The target was a CMP/dCMP-type deaminase domain-containing protein from a marine sediment metagenome.

Target sequence: MKREDYISWNELFMGIAKLAAQRSKDPSTQCGACIAKNNKVIGVGYNGMPNGIPDDDDLMFPWTRDGDFLHSKYAFVVHAELNAILNTIDPSQLKGATMFCTLAPCNECAKAIIQAGIETVIFDASWRTDEFHLVARRLLEKVGVKLISFNGDDGN

Starting nanobody, numbered sequentially along the chain: QVQLVESGGGLVQAGGSLRLSCAASGSTSLIQRMGWYRQAPGKQRDFLAVIWDSGSTRYADSVKGRFTISRDNAKNTAYLQMNSLKVEDTAVYYCAAVLRPDPLNAYWGQGTQVTVSS

Backbone model:
Amino acid sequence: MKREDYISWNELFMGIAKLAAQRSKDPSTQCGACIAKNNKVIGVGYNGMPNGIPDDDDLMFPWTRDGDFLHSKYAFVVHAELNAILNTIDPSQLKGATMFCTLAPCNECAKAIIQAGIETVIFDASWRTDEFHLVARRLLEKVGVKLISFNGDDGN
Amino acid sequence: QVQLVESGGGLVQAGGSLRLSCAASGSTSLIQRMGWYRQAPGKQRDFLAVIWDSGSTRYADSVKGRFTISRDNAKNTAYLQMNSLKVEDTAVYYCAAVLRPDPLNAYWGQGTQVTVSS
């Protein structure tokens, strides 16, 4: 008789996204993303400085959230969702895939998700209410990308 | 529009200490953060430490626990206290500053030589 208490596919892929977030050097927010298709991982990413940018030079490329845009990490950091898409070895596999995100995608990542042809986003946080996340939700819903809360108890 | 002058370099035995100073002049009220780098011969310039005008600090892993950055805002001077020095700390040490209106560029001092003998 087979074991019955194994984790689901969604639990596996969200777990991989959470593990990927542990690679992030961001001191404030560690984000991860995992892309799966046909129950196979096709891409994984976490938020970080672009390749070739020193992430240990806090004077030139700061990790702080404080200050104006150009004095903060927001001018430099690549989001986990975008990295997961770009890390996919075979981009033809992105069409119809599911993305697992530890946080809700921002408006820029929503555009990338759409252009990649990803059909489902499963997220493990409340959908944020700032203008960027409201636009992200509108874009994703307009084109028919499915938005599913991972925790299942998102009665908020 | 800022000039940075390092001092305090020299020859020290392994296990010893040095304190480097970086005096800023010119448009010093515009300085948002100051830091230290070093460059050994044939190697790239390495980040060591940074201090913001708020007093917050960050350190490279290679120097955590041995080096301390501090700042005297009245004197527009940053300091690097270097303890437990090793031969591999031998390098030219550079001060850098980033100004609020020009956040993508750093101003550099001319450097001060630190030599750690065994």
């Amino acid at each position: 008789m087979k074991r019955e208490d194994y984790i689901s596919w969604n639990e596996l892929f969200m777990g991989i996204a959470k593990l990927a977030a542990q690679r992030s050097k961001d001191p404030s927010t560690q984000c991860g993303a995992c892309i799966a298709k046909n129950n196979k991982v096709i891409g994984v990413g976490y938020n970080g400085m672009p390749n070739g940018i020193p992430d240990d030079d806090d004077l030139m490329f700061p990790w702080t959230r404080d200050g104006d845009f150009l004095h903060s990490k927001y001018a430099f950091v690549v989001h986990a969702e975008l990295n997961a898409i770009l890390n996919t070895i075979d981009p033809s596999q992105l069409k119809g895939a599911t993305m697992f995100c530890t946080l809700a995608p921002c408006n820029e990542c929503a555009k990338a998700i759409i252009q990649a042809g990803i059909e489902t986003v499963i997220f493990d946080a409340s959908w944020r209410t700032d203008e960027f996340h409201l636009v992200a939700r509108r874009l994703l819903e307009k084109v028919g990308v499915k938005l599913i809360s991972f925790n299942g108890d998102d009665g908020n | 529009q800022v000039q940075l002058v390092e001092s305090g370099g020299g020859l020290v035995q392994a296990g010893g200490s040095l304190r480097l100073s970086c005096a800023a002049s010119g448009s010093t009220s515009l300085i948002q953060r100051m830091g230290w780098y070093r460059q050994a011969p044939g190697k790239q310039r390495d980040f060591l430490a940074v201090i913001w005008d708020s007093g917050s600090t960050r350190y490279a892993d290679s120097v955590k626990g041995r080096f301390t950055i501090s700042r005297d805002n009245a004197k527009n001077t940053a300091y690097l206290q270097m303890n437990s020095l090793k031969v591999e700390d031998t390098a030219v040490y550079y001060c850098a500053a980033v100004l609020r209106p020009d956040p993508l560029n750093a101003y550099w001092g001319q450097g001060t030589q630190v030599t750690v003998s065994s």

All structures and binding effects described here were computed, and would need to be confirmed by experiment.

The first variant carried Arg58Thr in the nanobody's CDR2 and was predicted to bind more tightly than the starting design. The arginine had formed a salt bridge with the target's Asp58, whereas threonine hydrogen-bonded to that aspartate and still packed against it. The binder's Arg33 also gained a hydrogen bond to target His71. A short hydroxyl side chain may suit this site because it engages the carboxylate with little flexibility to lose. This variant became the running best.

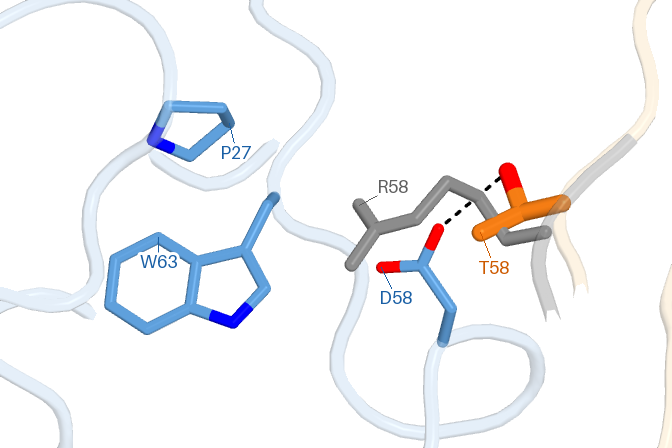
Arg58Thr is shown with the old side chain in gray, the new one in orange, and target residues Pro27, Asp58 and Trp63 in blue. Throughout, dashed lines are the polar contacts of just the one model drawn; the description keeps to bonds found in a majority of the models.

Arg100His, in CDR3, was predicted to impair binding relative to the running best. The backbone of Arg100 had hydrogen-bonded to target His71, but histidine only grazed His71 and the target's Asp68. Since the lost bond involved the main chain, the new side chain probably altered how the loop lay. A new contact between binder Ala106 and target Met60 did not compensate.

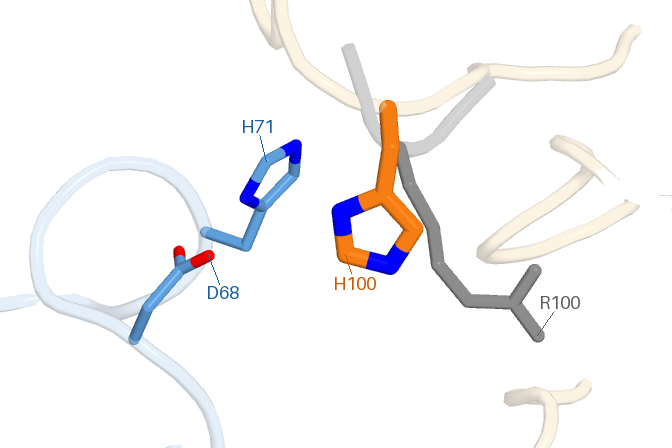
Arg100His is shown beside target residues Asp68 and His71.

The double mutation Arg33Glu+Thr58Arg was predicted to diminish binding sharply, and the complex could not be modelled with confidence. In CDR1, Arg33 had packed against target Leu59 and hydrogen-bonded to both its backbone and His71. Glutamate would bring negative charge toward the target's acidic Asp56–Asp58 stretch, a plausible penalty. However, Thr58 and its hydrogen bond were removed too, so the two effects could not be separated.

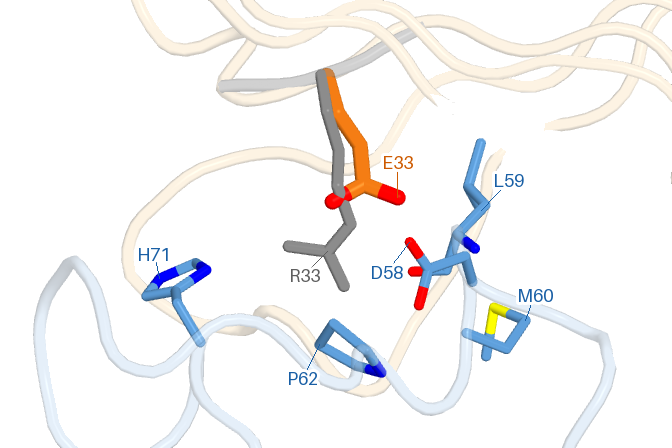
Arg33Glu, with the variant laid onto the earlier design's pose, is shown near target Asp58, Leu59, Met60, Pro62 and His71.

With Leu99Phe in CDR3, the nanobody was predicted to bind more weakly. Both leucine and phenylalanine lay at the fringe of the interface, hardly reaching target His71. The larger ring found nothing new to pack against, and the contacts did not explain the decline.

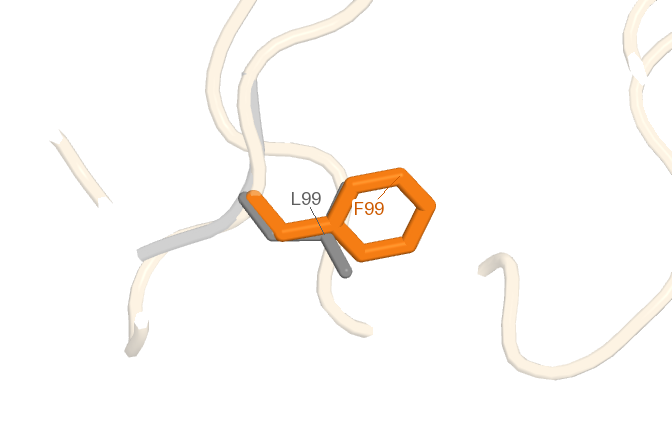
Leu99Phe is shown, with no target residue close enough to be drawn.

Leu30Ser+Gln32Asn changed two CDR1 residues and was superior by the score. Neither leucine nor serine at position 30 made lasting contact with the target. In the running best, Gln32 had both packed against and hydrogen-bonded to target His71, while the shorter asparagine kept only the packing. The contacts therefore offered no reason for the gain, and neither mutation could be credited alone. Both joined Thr58 in the new running best.

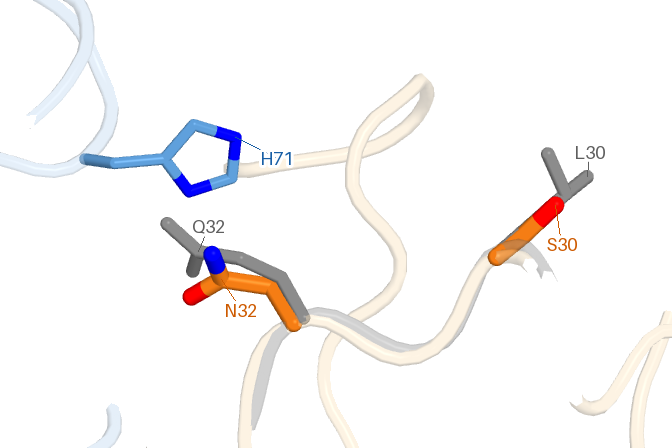
Leu30Ser+Gln32Asn is shown with target residue His71.

Pro103Leu, in CDR3, was predicted to impair binding severely. Proline had rested against the target's Leu70 and His71. Leucine kept these partners and also reached target Phe76, but the neighboring binder residue, Leu104, lost its own contact with that ring. The mutation thus exchanged one hydrophobic contact for another while giving up proline's restraint on the backbone, which may have helped shape the loop.

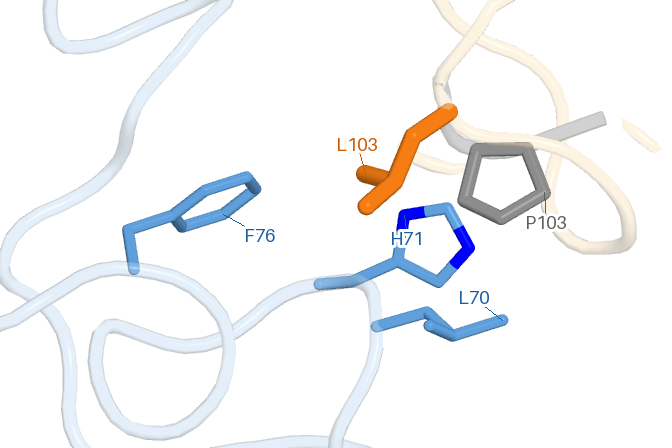
Pro103Leu is shown among target residues Leu70, His71 and Phe76.

A smaller branched residue at the same position, Pro103Val, was inferior to the running best by the score. Valine packed against target Leu70 and Phe76 but no longer against His71. In addition, binder Arg100 lost its backbone hydrogen bond to His71, and Leu104 again left Phe76. These losses on either side suggested that the proline organized the surrounding stretch of CDR3.

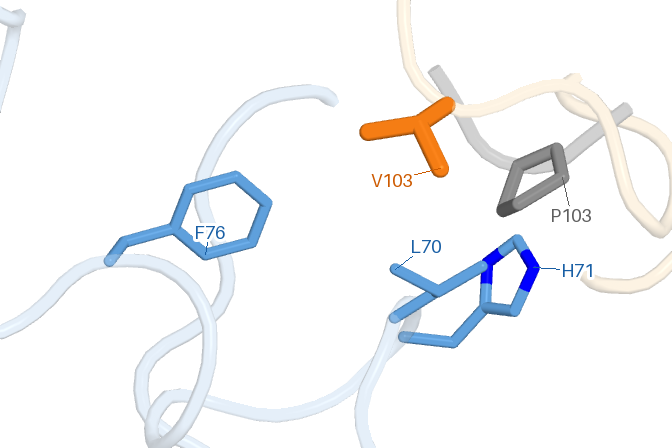
Pro103Val is shown with the target's Leu70, His71 and Phe76.

The Arg33Asn variant was predicted to bind much more weakly. Asparagine, polar but short and uncharged, scarcely reached target Leu59 and made neither of arginine's hydrogen bonds. CDR3 contacts changed as well: the backbone bond to target His71 passed from Arg100 to Leu99, Arg100 packed against His71 instead, and Leu104 lost target Phe76. Polarity alone apparently could not replace a side chain long enough to link Leu59 with His71.

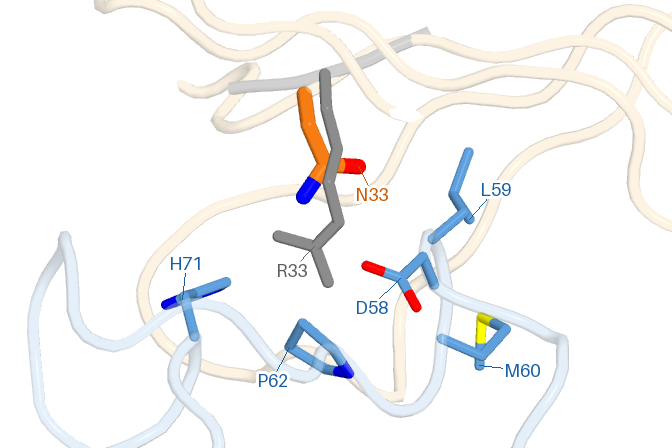
Arg33Asn is shown near target residues Asp58, Leu59, Met60, Pro62 and His71.

Leu99Glu was predicted to diminish binding. Like leucine, glutamate made only glancing contact with target His71, so the interface gave no direct explanation. With both an aromatic and an acidic replacement faring worse, Leu99 may have mattered mainly for the conformation of CDR3.

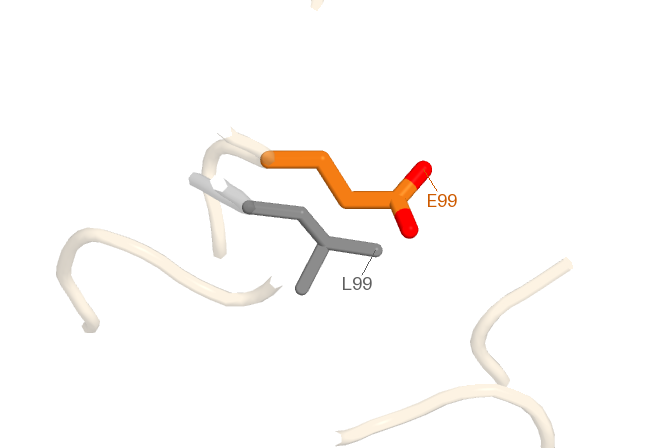
Leu99Glu is shown without target residues, none being near enough to draw.

Arg33Met+Val50Lys was far inferior by the score, and no reliable binding arrangement emerged. Methionine retained much of arginine's length but could not donate its hydrogen bonds to target Leu59 and His71. In CDR2, lysine placed a long, charged side chain where valine had packed against target Asp58 and Leu59. Either mutation could have disturbed the fit around Leu59.

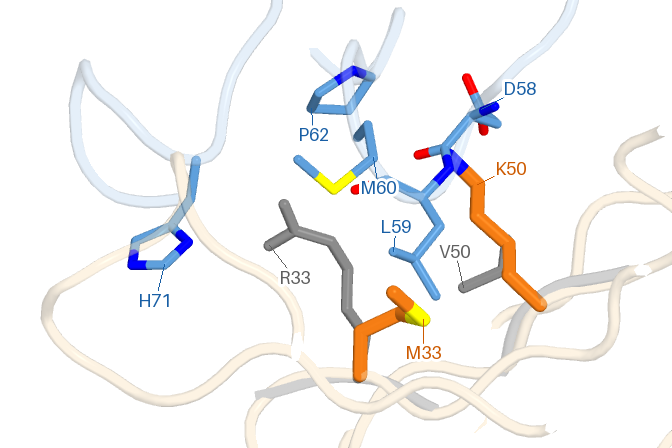
Arg33Met+Val50Lys, superimposed on the earlier design's pose, is shown with target Asp58, Leu59, Met60, Pro62 and His71.

Combining CDR1 and CDR3 mutations in Arg33Val+Leu104Ala was predicted to impair binding greatly. Here too, the nanobody's placement was uncertain. Valine lacked arginine's reach and hydrogen-bond donors, while alanine removed most of the side chain that had packed against target Phe76. Because both changed together, this variant did not establish the value of Leu104 by itself.

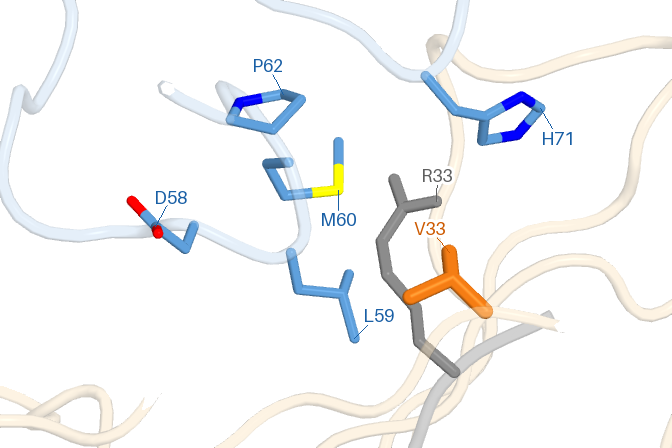
Arg33Val is shown beside the target's Asp58, Leu59, Met60, Pro62 and His71.

Pro103His was predicted to bind more weakly than the running best. Histidine packed against target Leu70 and His71, just as proline had, so the contacts did not account for the difference. Together with the leucine and valine results, this suggested that proline contributed through its compact, rigid ring as well as through the residues it touched.

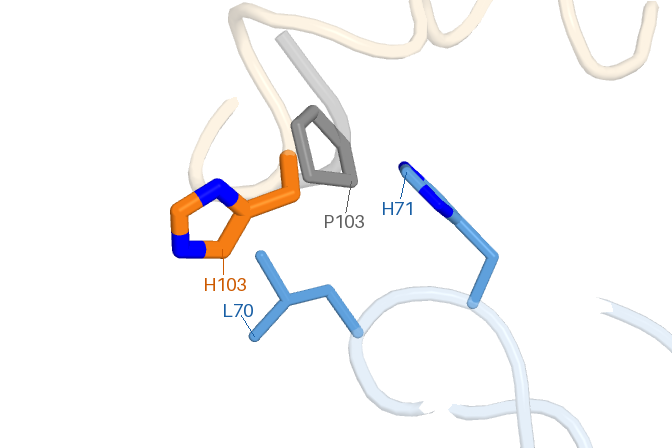
Pro103His is shown against target residues Leu70 and His71.

Thr58Arg, which restored the starting residue in CDR2, was predicted to diminish binding substantially. The arginine packed against the target's Asp58, but threonine's hydrogen bond was gone and the original salt bridge did not return. This agreed with the first variant in favoring the short hydroxyl side chain over a complementary charge. It also showed that Arg33Glu need not have caused all of the earlier double mutant's decline.

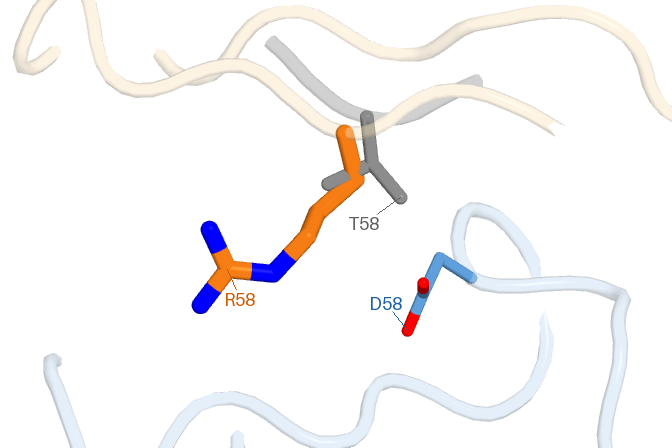
Thr58Arg in the binder is shown next to Asp58 of the target.

For Arg33Ala, binding was predicted to be far weaker. Alanine made no more than a marginal contact with target Leu59, and both side-chain hydrogen bonds disappeared. Binder Phe47 also lost Leu59, and Arg100 lost its backbone bond to target His71. New contacts did form, with binder Asn32 hydrogen-bonding to His71, Trp52 packing against it, and Ala106 meeting target Met60. They did not make up the loss, which supported a central role for Arg33.

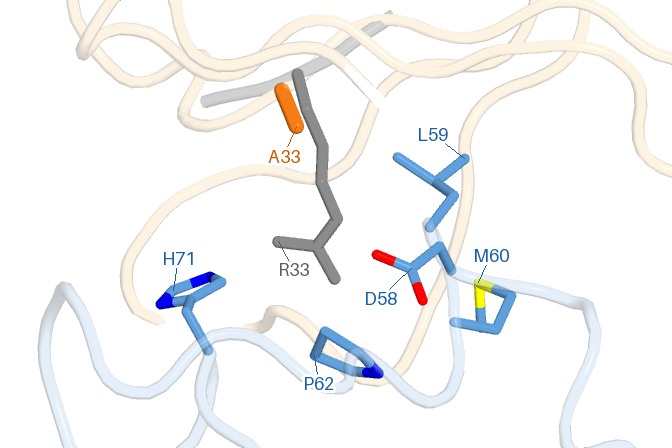
Arg33Ala is shown with target residues Asp58, Leu59, Met60, Pro62 and His71.

The CDR3 pair Arg100Glu+Pro103Ser was predicted to impair binding markedly, leaving no dependable model of the complex. Both original residues had engaged target His71, Arg100 through its backbone and Pro103 by packing, and the proline had also touched target Leu70. Reversing a charge while loosening the backbone may have disorganized the loop, although the share of each mutation was unknown.

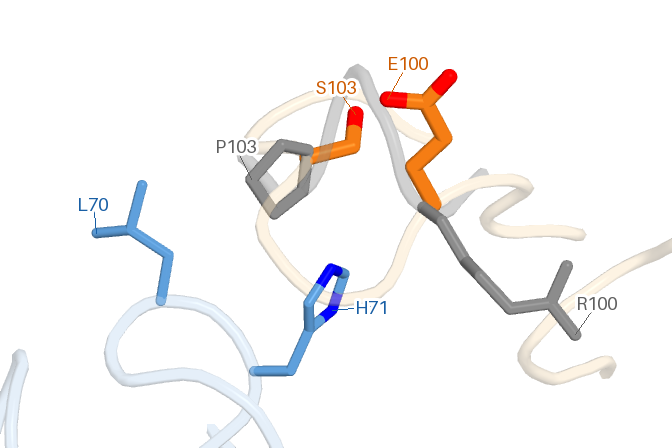
Arg100Glu+Pro103Ser, overlaid on the earlier design's pose, is shown near target Leu70 and His71.

Val50Pro+Ala96Gly, in CDR2 and CDR3, was greatly inferior by the score. Proline kept valine's contact with target Asp58 but lost Leu59, while glycine, like the alanine before it, only skimmed Leu59. Binder Thr58 stopped packing against target Asp58, although Trp108 gained contact with Leu59. Proline and glycine both tend to destabilize β-strands, so either may have distorted the surface that received the target loop.

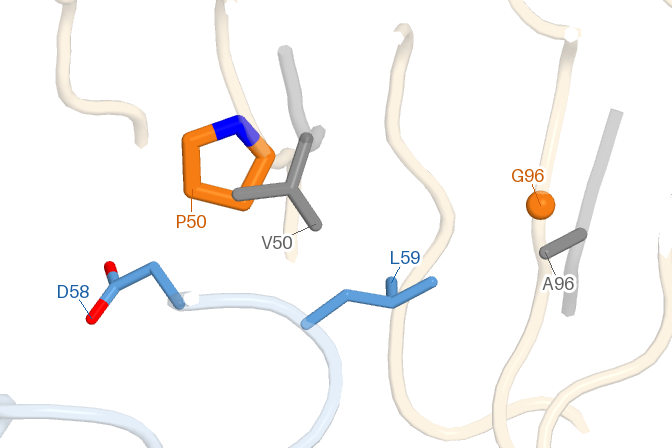
Val50Pro+Ala96Gly is shown with the target's Asp58 and Leu59.

Shortening a CDR3 side chain with Val98Ala was predicted to diminish binding strongly. Valine had packed against target Leu59, whereas alanine hardly reached it, and the nanobody shifted on the target. The two methyl groups removed probably formed part of a hydrophobic seat that held Leu59 in place.

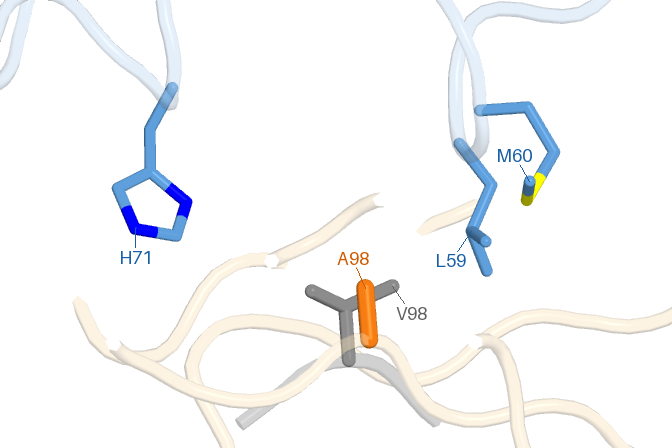
Val98Ala is shown near target residues Leu59, Met60 and His71.

Enlarging the same side chain with Val98Tyr was predicted to impair binding. Tyrosine kept the contact with target Leu59 and extended to Met60. Binder Arg33 gained a hydrogen bond to the Met60 backbone and contact with target Pro62, and Arg100 packed against target Asp68. In exchange, Arg100 and Pro103 lost their interactions with target His71, and Leu104 lost Phe76. The bulky ring seemed to displace CDR3, suggesting that valine was close to the preferred size.

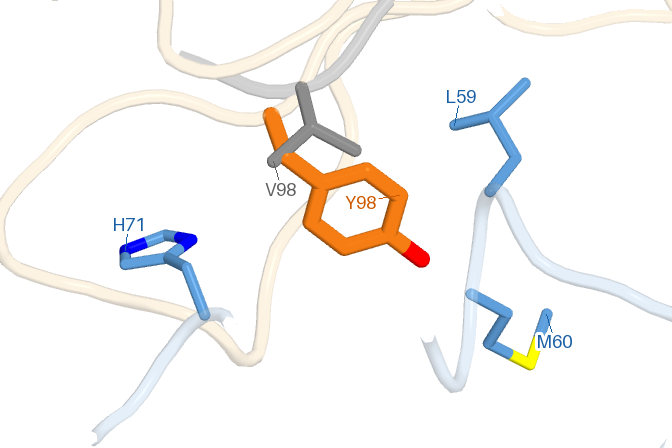
Val98Tyr is shown beside the target's Leu59, Met60 and His71.

The best design overall was Leu30Ser+Gln32Asn+Arg58Thr. It was predicted to bind much more tightly than the starting nanobody, with moderate confidence in the modelled interface.

Final sequence: QVQLVESGGGLVQAGGSLRLSCAASGSTSSINRMGWYRQAPGKQRDFLAVIWDSGSTTYADSVKGRFTISRDNAKNTAYLQMNSLKVEDTAVYYCAAVLRPDPLNAYWGQGTQVTVSS

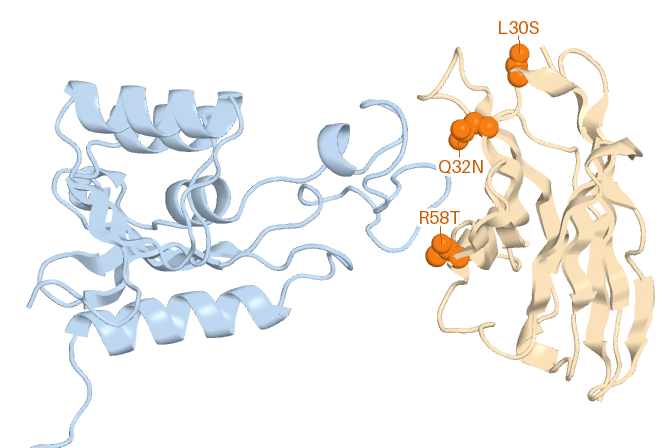
The whole final complex is shown with the target in pale blue, the binder in pale orange, and the side chains that differ from the start as orange spheres.

For this target, the predictions favored a binder that surrounded the loop residue Leu59 and engaged the aspartates before it. Binder Arg33 supplied a long hydrogen-bond donor linking the Leu59 backbone to target His71, and Val98 supplied a hydrophobic side chain of moderate size. At binder position 58, a short hydroxyl side chain was preferred for target Asp58. Val50 and the framework residues Tyr37 and Phe47 completed the packing around Leu59, with Tyr37 also hydrogen-bonding to target Asp57, while Trp52 lay against target Pro62 and Thr64. The three aromatic residues were never mutated, and Val50 was changed only in pairs.

At the target's Leu70, His71 and Phe76, the predictions favored keeping CDR3 intact, with the Arg100 backbone bonded to His71, a rigid Pro103 against Leu70 and His71, and the hydrophobic Leu104 on Phe76. In CDR1, Asn32 packed against His71 and was favored together with Ser30. The changes to avoid, by these predictions, were replacing Arg33 or Pro103, returning arginine to position 58, shrinking or enlarging Val98, and placing histidine at 100 or phenylalanine or glutamate at 99. New contacts were no guarantee of tighter predicted binding, especially when existing ones to His71 or Phe76 were lost.